Scientist: The target is an RNase H-like HicB family nuclease from Glycomyces.

Target sequence: MKAYTAIVGPKDGEWFPVEVPEVPGVFTQGRDLAEVEEMAREAVSLMTDIPIAEVAIRIEDHRYQAA

Starting nanobody, numbered sequentially along the chain: QVQLVETGGGLVQPGGSLRLSCTASGFTVSSSLMNWVRQAPGKGLEWLSGISGNLANTYYADSVKGRFTISRDNAKNTLYLQMNSLQPDDTAVYFCAKASPAGIVLAGDLATLAYWGQGTQVTVSS

Here is the predicted structure of the unmutated complex.
Amino acid sequence: MKAYTAIVGPKDGEWFPVEVPEVPGVFTQGRDLAEVEEMAREAVSLMTDIPIAEVAIRIEDHRYQAA
Amino acid sequence: QVQLVETGGGLVQPGGSLRLSCTASGFTVSSSLMNWVRQAPGKGLEWLSGISGNLANTYYADSVKGRFTISRDNAKNTLYLQMNSLQPDDTAVYFCAKASPAGIVLAGDLATLAYWGQGTQVTVSS
Repeated sequence: MKAYTAIVGPKDGEWFPVEVPEVPGVFTQGRDLAEVEEMAREAVSLMTDIPIAEVAIRIEDHRYQAA
Repeated sequence: QVQLVETGGGLVQPGGSLRLSCTASGFTVSSSLMNWVRQAPGKGLEWLSGISGNLANTYYADSVKGRFTISRDNAKNTLYLQMNSLQPDDTAVYFCAKASPAGIVLAGDLATLAYWGQGTQVTVSS
């Protein structure tokens, strides 16, 4: 199981933006941390062809950093 | 409602520079992947550059890498494209565009761009 980092930025509207630095050029969003993890896992699986169940996500939480 | 307004286009001589601006309303430019795209006369859309919301990482098409620089000013909610070393084949209408707020977005994939400005004309001519 390979671990990937989901960097979660400040909320705008309903959505927290998500970027995965180990997989450049893919982006997603989530409305809470559970959805962020799910979407990051799905995005990594899409780009790497690793089955979703084998993708581990570590959340790096930047949600409350100053703009 | 999301609105994007491009300004800064014009006529420039070959080798010249322009800075385009895109003022956003209805959302914060730092919250999503923001993009520049162009359409030359009689041609399709060409993705040029993107800047990610959280990390402000920048992405460039090979055709403009080293000549164009994307940036933003979060306090003004404005996206910029600095264009240097302009040549006649850079003549186009330039658009800013915002990625979809849902799903998975790929840098350089025009299909994921949901909101577009009206465009600003850039003409490079002797």

Colleague: All structures and outcomes here are computed predictions, and none has been confirmed by experiment.

Scientist: In the binder's CDR3, G103 hydrogen-bonds through its backbone to target T28. What does G103D do?

Colleague: Predicted binding is about the same, so the starting design remains the reference, the best so far on which each edit is made. D103 keeps the backbone bond, which needs no particular side chain. Binder G53 and Y59 gain hydrogen bonds to target E19 and G25, respectively, without evident benefit.

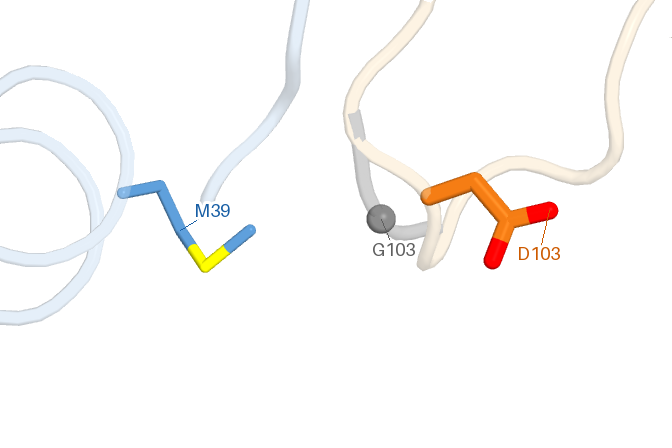
G103D near target M39, with the old side chain in gray, the new one in orange and target residues in blue. Each close-up shows one of several predicted models, with close polar atoms joined by dashes; some don't hold up in repeat predictions, and the text doesn't count them.

Scientist: The binder's own T28, in CDR1, only grazes target D12. How does T28S fare?

Colleague: No real change in affinity is expected, and the edit is dropped. Serine brushes D12 just as lightly, which suggests that threonine's methyl group contributes little here.

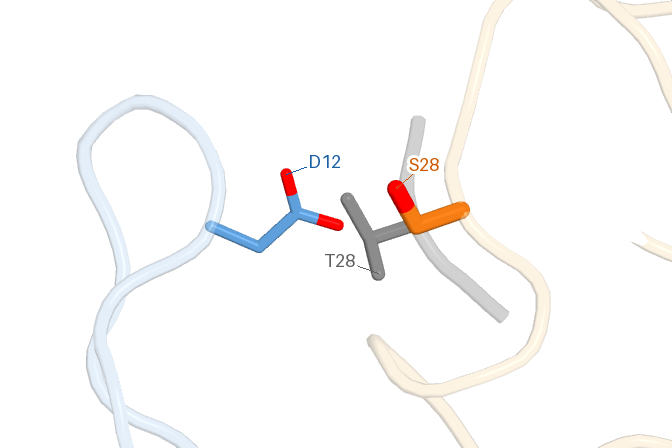
The binder edit T28S beside target D12.

Scientist: I104 in CDR3 rests against E42, A43 and L46 on a target helix. What happens with I104K?

Colleague: It is predicted to weaken binding, so isoleucine stays. The variant has no reliable modelled placement, leaving its contacts unknown. Although E42 offers an opposite charge, a plausible problem is that lysine brings a charged group onto the nonpolar surface of A43 and L46.

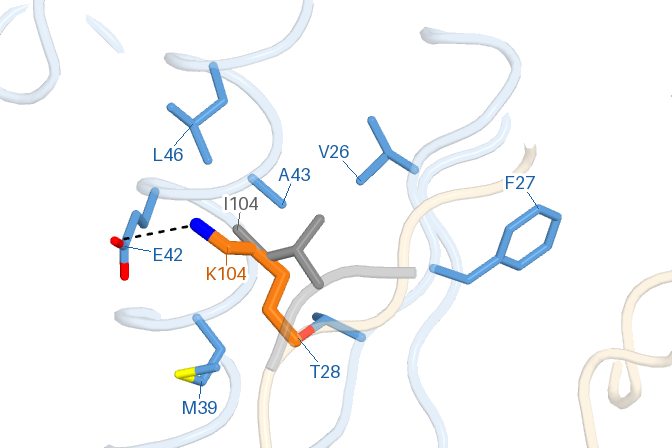
I104K with target V26, F27, T28, M39, E42, A43 and L46.

Scientist: In CDR2, L55 lies against the target strand residues I7 and E19. What about L55Y?

Colleague: Affinity is expected to fall, and the reference keeps leucine. The predicted complex is too uncertain to say where tyrosine goes. Its larger, rigid ring may fit this strand surface less well than a branched aliphatic side chain.

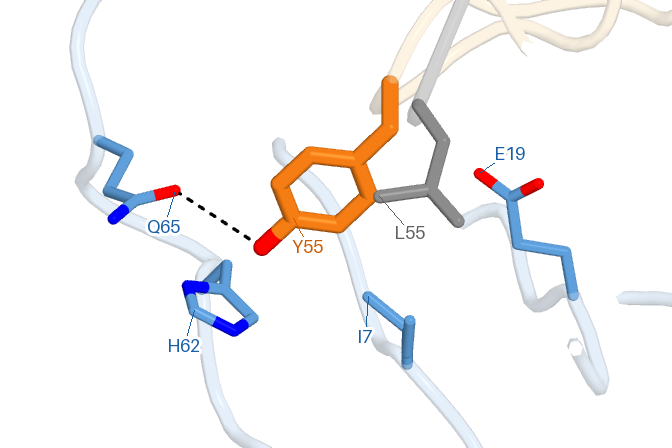
L55Y with target I7, E19, H62 and Q65.

Scientist: S52, also in CDR2, hydrogen-bonds to target E19 and touches target F27. How does S52R compare?

Colleague: The prediction is weaker binding, so serine is retained. Arginine could in principle pair with E19, but no trustworthy arrangement emerges to support that. Perhaps the space by E19 and F27 accommodates a small hydroxyl group more easily than a long side chain.

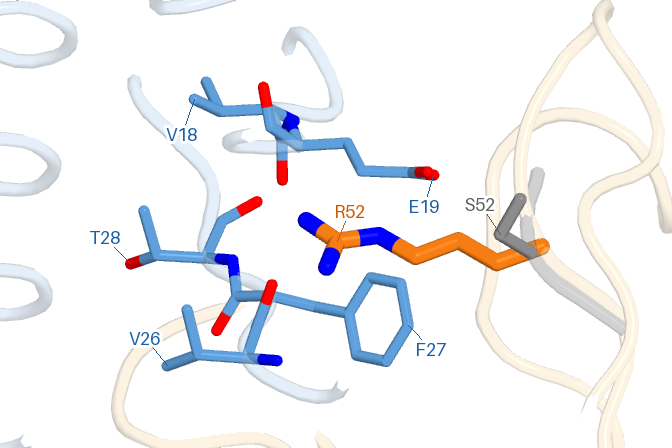
The S52R variant laid onto the earlier design's pose, with target V18, E19, V26, F27 and T28.

Scientist: Y59 in CDR2 sits against target G25 and F27. What comes of removing its hydroxyl with Y59F?

Colleague: That edit is predicted to strengthen binding, and the variant becomes the reference. F59 keeps both contacts and also reaches target P24. Meanwhile, binder I104 trades its contact with target L46 for one with M39. The ring appears to be the useful part, and this largely nonpolar patch may suit it better without a hydroxyl.

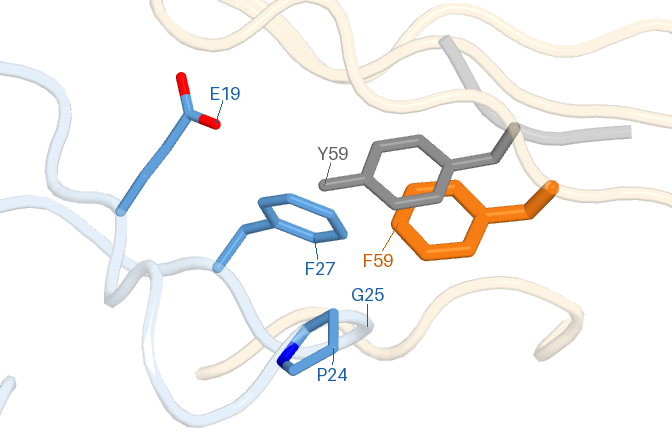
Y59F with target E19, P24, G25 and F27.

Scientist: Binder I104 now contacts M39, E42 and A43 on the target helix. What is the effect of I104F?

Colleague: It is expected to reduce affinity sharply and is not carried forward. The variant cannot be placed with confidence, so any explanation is tentative. Being hydrophobic seems insufficient here, and a broad, stiff ring may be unable to settle against the helix.

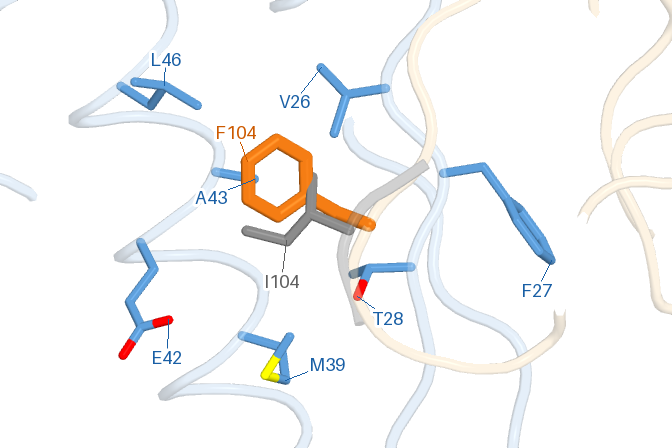
I104F with target V26, F27, T28, M39, E42, A43 and L46.

Scientist: In the reference, N54 of CDR2 makes a backbone hydrogen bond to target E19. How does N54L turn out?

Colleague: Binding is predicted to strengthen greatly, making this the new reference, with both Y59F and N54L. L54 preserves the backbone bond and packs against target I7, G9, P17 and E19. Leucine probably covers a nonpolar patch that the polar amide uses poorly. Even a glutamate such as E19 offers methylene groups to pack against.

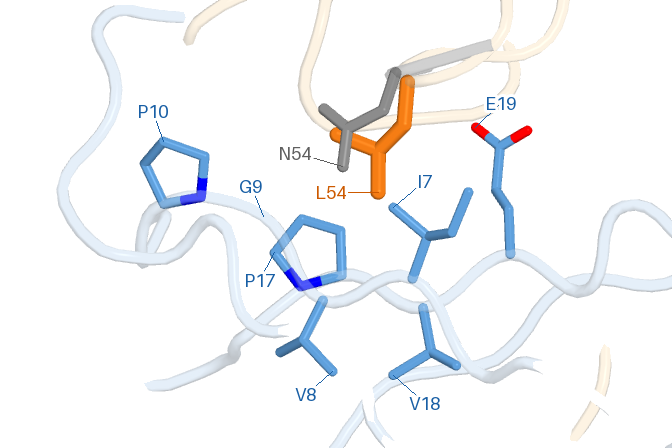
N54L with target I7, V8, G9, P10, P17, V18 and E19.

Scientist: Back in CDR3, I104 still lies on target M39, E42 and A43. What does I104M give?

Colleague: Expected affinity is essentially unchanged, so the reference keeps isoleucine. Methionine touches target V26, E42, A43 and L46, while the backbone bonds from binder P101 to target Q29 and from binder G103 to target T28 disappear. Set beside lysine and phenylalanine, this suggests that the site accepts nonpolar side chains that are compact or flexible enough to fit.

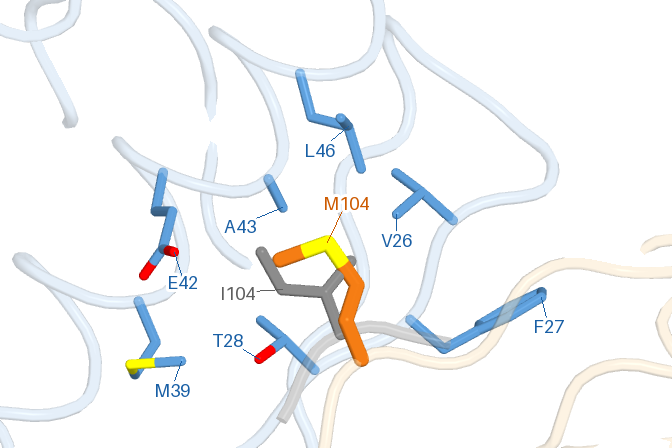
I104M with target V26, F27, T28, M39, E42, A43 and L46.

Scientist: G53 in CDR2 bonds to target E19 through its backbone. What if it gains a side chain, as in G53R?

Colleague: This is predicted to weaken binding, and glycine stays. R53 keeps the bond and adds contact with target P17, so the contacts do not explain the loss. The loop may depend on glycine's backbone freedom or small size.

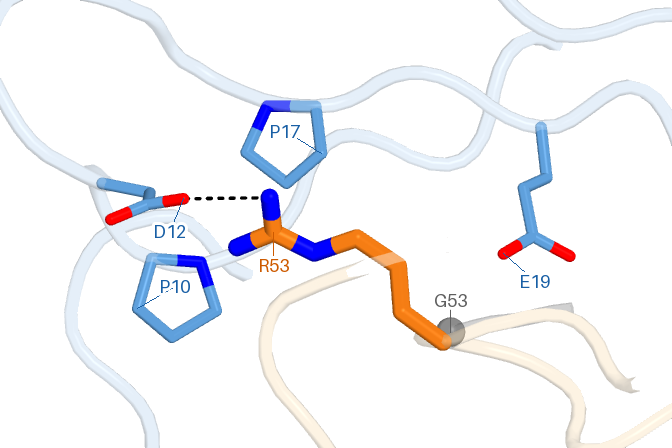
G53R with target P10, D12, P17 and E19.

Scientist: Binder L54 covers target I7, G9, P17 and E19, with its backbone bonded to E19. Where does L54T land?

Colleague: Below the reference, with reduced affinity expected, so leucine remains. Threonine holds the backbone bond but packs only against I7. Elsewhere, binder L55 picks up target I7, and binder I104 shifts from target M39 to L46. The shorter, more polar side chain probably leaves much of leucine's patch uncovered.

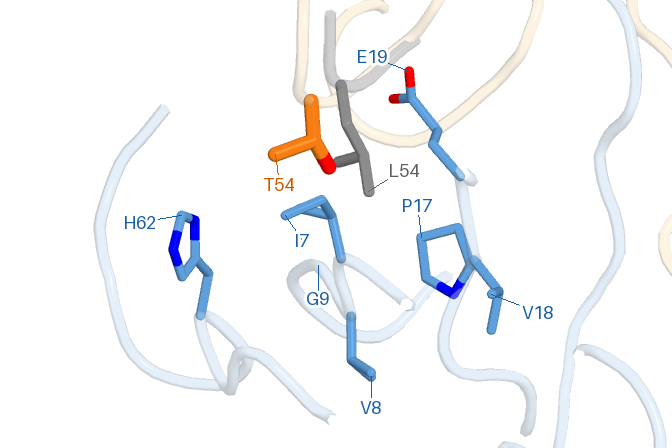
L54T with target I7, V8, G9, P17, V18, E19 and H62.

Scientist: And L54H, replacing the same leucine on target I7, G9, P17 and E19?

Colleague: Predicted binding weakens greatly, and the edit is set aside. Histidine retains the backbone bond but lies against target G9, P10 and H62, hydrogen-bonding to H62. Among other shifts, binder G53 loses its bond to E19, and binder L55 exchanges target P21 for I7. The new hydrogen bond apparently cannot make up for the lost nonpolar packing and the disturbed neighbors.

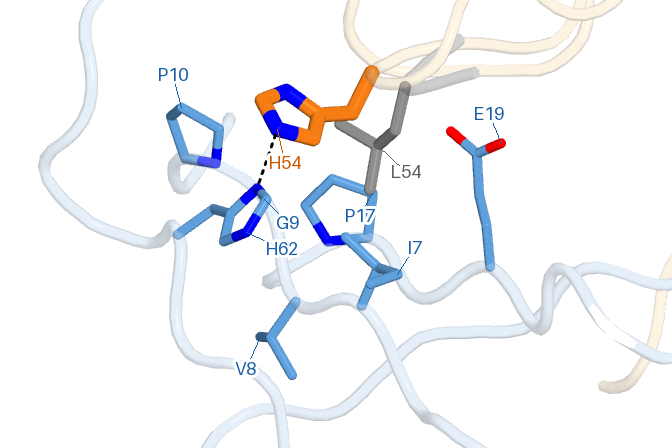
L54H with target I7, V8, G9, P10, P17, E19 and H62.

Scientist: Next door, binder L55 now touches target E19 and P21 and makes a backbone hydrogen bond to E19. What does L55R do?

Colleague: It is expected to reduce affinity, leaving the reference as it is. Arginine contacts only target I7, forming no salt bridge with E19 and giving up the backbone bond. Together with the tyrosine variant, this points to a preference for a moderately sized aliphatic residue.

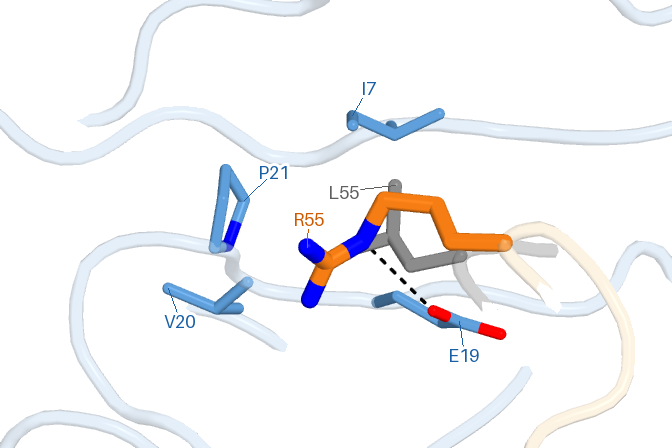
L55R with target I7, E19, V20 and P21.

Scientist: The backbone of binder G103 now bonds to target T28 and Q29. How does G103M compare?

Colleague: The two come out about level in predicted binding, so glycine is kept. M103 makes the same backbone bonds. Other contacts come and go: binder T28 gains a backbone bond to target D12, for example, while binder V105 stops packing against target F27. As with aspartate, the position seems to work through its backbone.

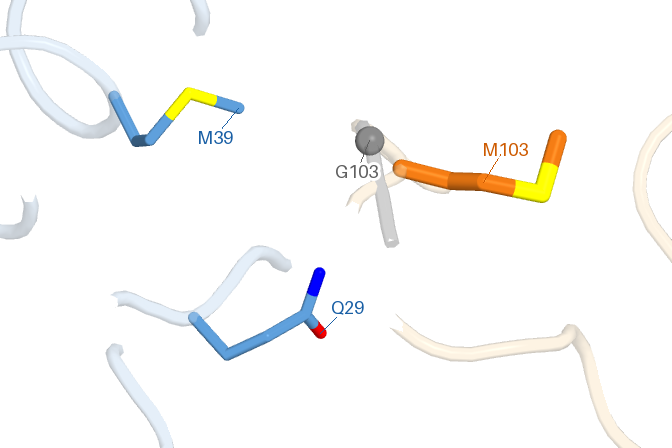
G103M with target Q29 and M39.

Scientist: F59 in CDR2 rests on target P24, G25 and F27. What follows from F59D?

Colleague: Weaker binding is predicted, and phenylalanine stays. Aspartate makes no consistent contact with the target. It is probably too short and too polar for a surface that both tyrosine and phenylalanine reach with their rings.

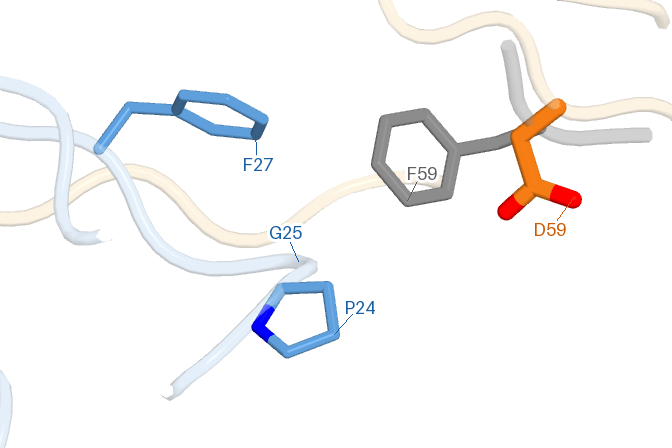
F59D with target P24, G25 and F27.

Scientist: A102 in CDR3 leans on target W15. What is the result of A102G?

Colleague: The edit is expected to enhance affinity, and it joins Y59F and N54L in the reference. G102 only skims target W15, Q29 and M39. Binder P101 now packs against Q29 instead of hydrogen-bonding to it, binder T28 gains a backbone bond to target D12, and binder V105 loses its packing with target F27. These mixed changes give no clear cause, though glycine may let the loop settle more comfortably.

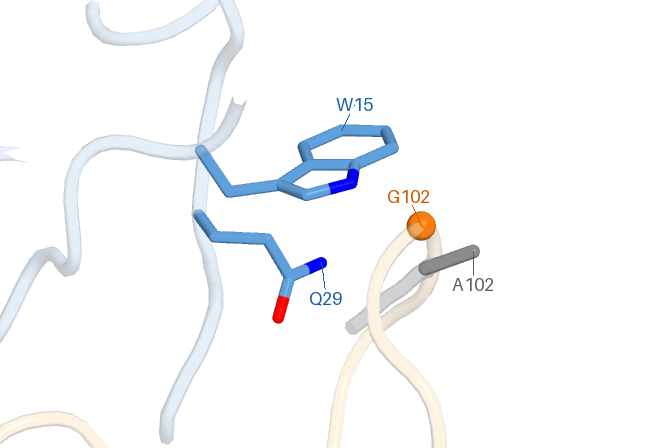
A102G with target W15 and Q29.

Scientist: Binder S52 still hydrogen-bonds to target E19 and touches target F27. What about S52F?

Colleague: A large drop in affinity is predicted, so serine stays. Phenylalanine touches E19 and F27 but cannot form serine's hydrogen bond. Binder G53 also loses its bond to E19, and binder L54 comes away from target P17 and V18, although CDR3 gains contacts with target Q29 and M47. As with arginine, bulk here probably crowds CDR2 off the target strand.

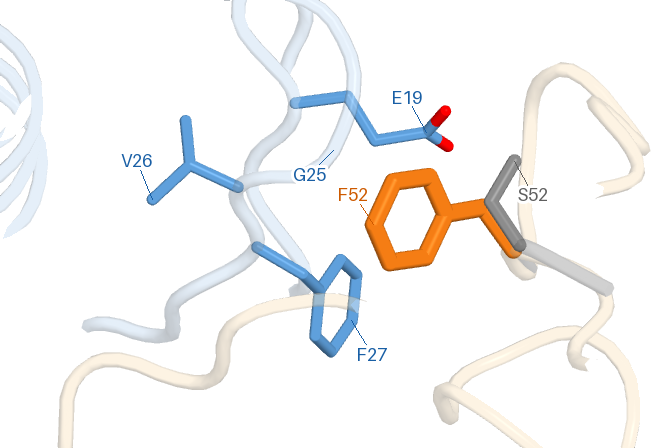
S52F with target E19, G25, V26 and F27.

Scientist: Which design is best overall?

Colleague: The one carrying N54L, Y59F and A102G. It is predicted to bind far more strongly than the start, and its interface is modelled with confidence.

Final sequence: QVQLVETGGGLVQPGGSLRLSCTASGFTVSSSLMNWVRQAPGKGLEWLSGISGLLANTFYADSVKGRFTISRDNAKNTLYLQMNSLQPDDTAVYFCAKASPGGIVLAGDLATLAYWGQGTQVTVSS

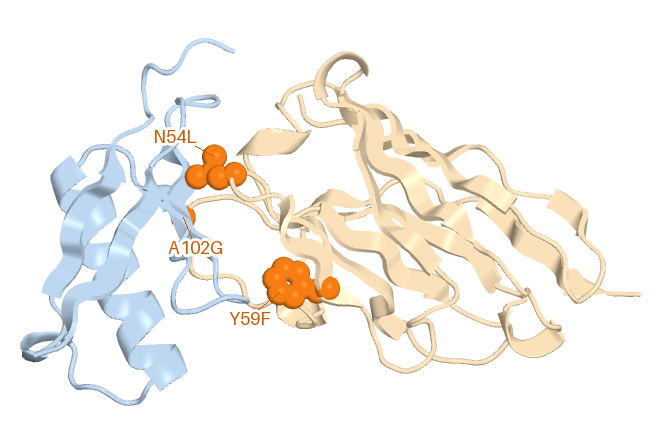
The whole final complex, with the target in pale blue, the binder in pale orange and the side chains that differ from the start as orange spheres.

Scientist: What does this target want from a binder?

Colleague: The predictions favor a CDR2 that hydrogen-bonds to target E19 and covers the nonpolar surface around it. That means a small serine at binder position 52, glycine at 53, and leucines at 54 and 55 to spread over target I7, P17 and P21. At 59, phenylalanine is preferred against target G25 and F27.

In CDR3, they favor glycine at 102 and isoleucine or methionine at 104, facing the target helix. Binder P101 packs against target W15 and Q29, while the backbones of binder G103, V105 and A107 bond along the target stretch from G25 to Q29. Binder positions 103 and 28 tolerate the replacements tried.

The predictions argue against bulky residues at 52, arginine at 53, polar residues at 54, tyrosine or arginine at 55, aspartate at 59, and lysine or phenylalanine at 104. Although target E19 and E42 are acidic, every positive charge tried near them lowers expected affinity, so close nonpolar fit and intact hydrogen bonds to E19 look like better guides than charge matching.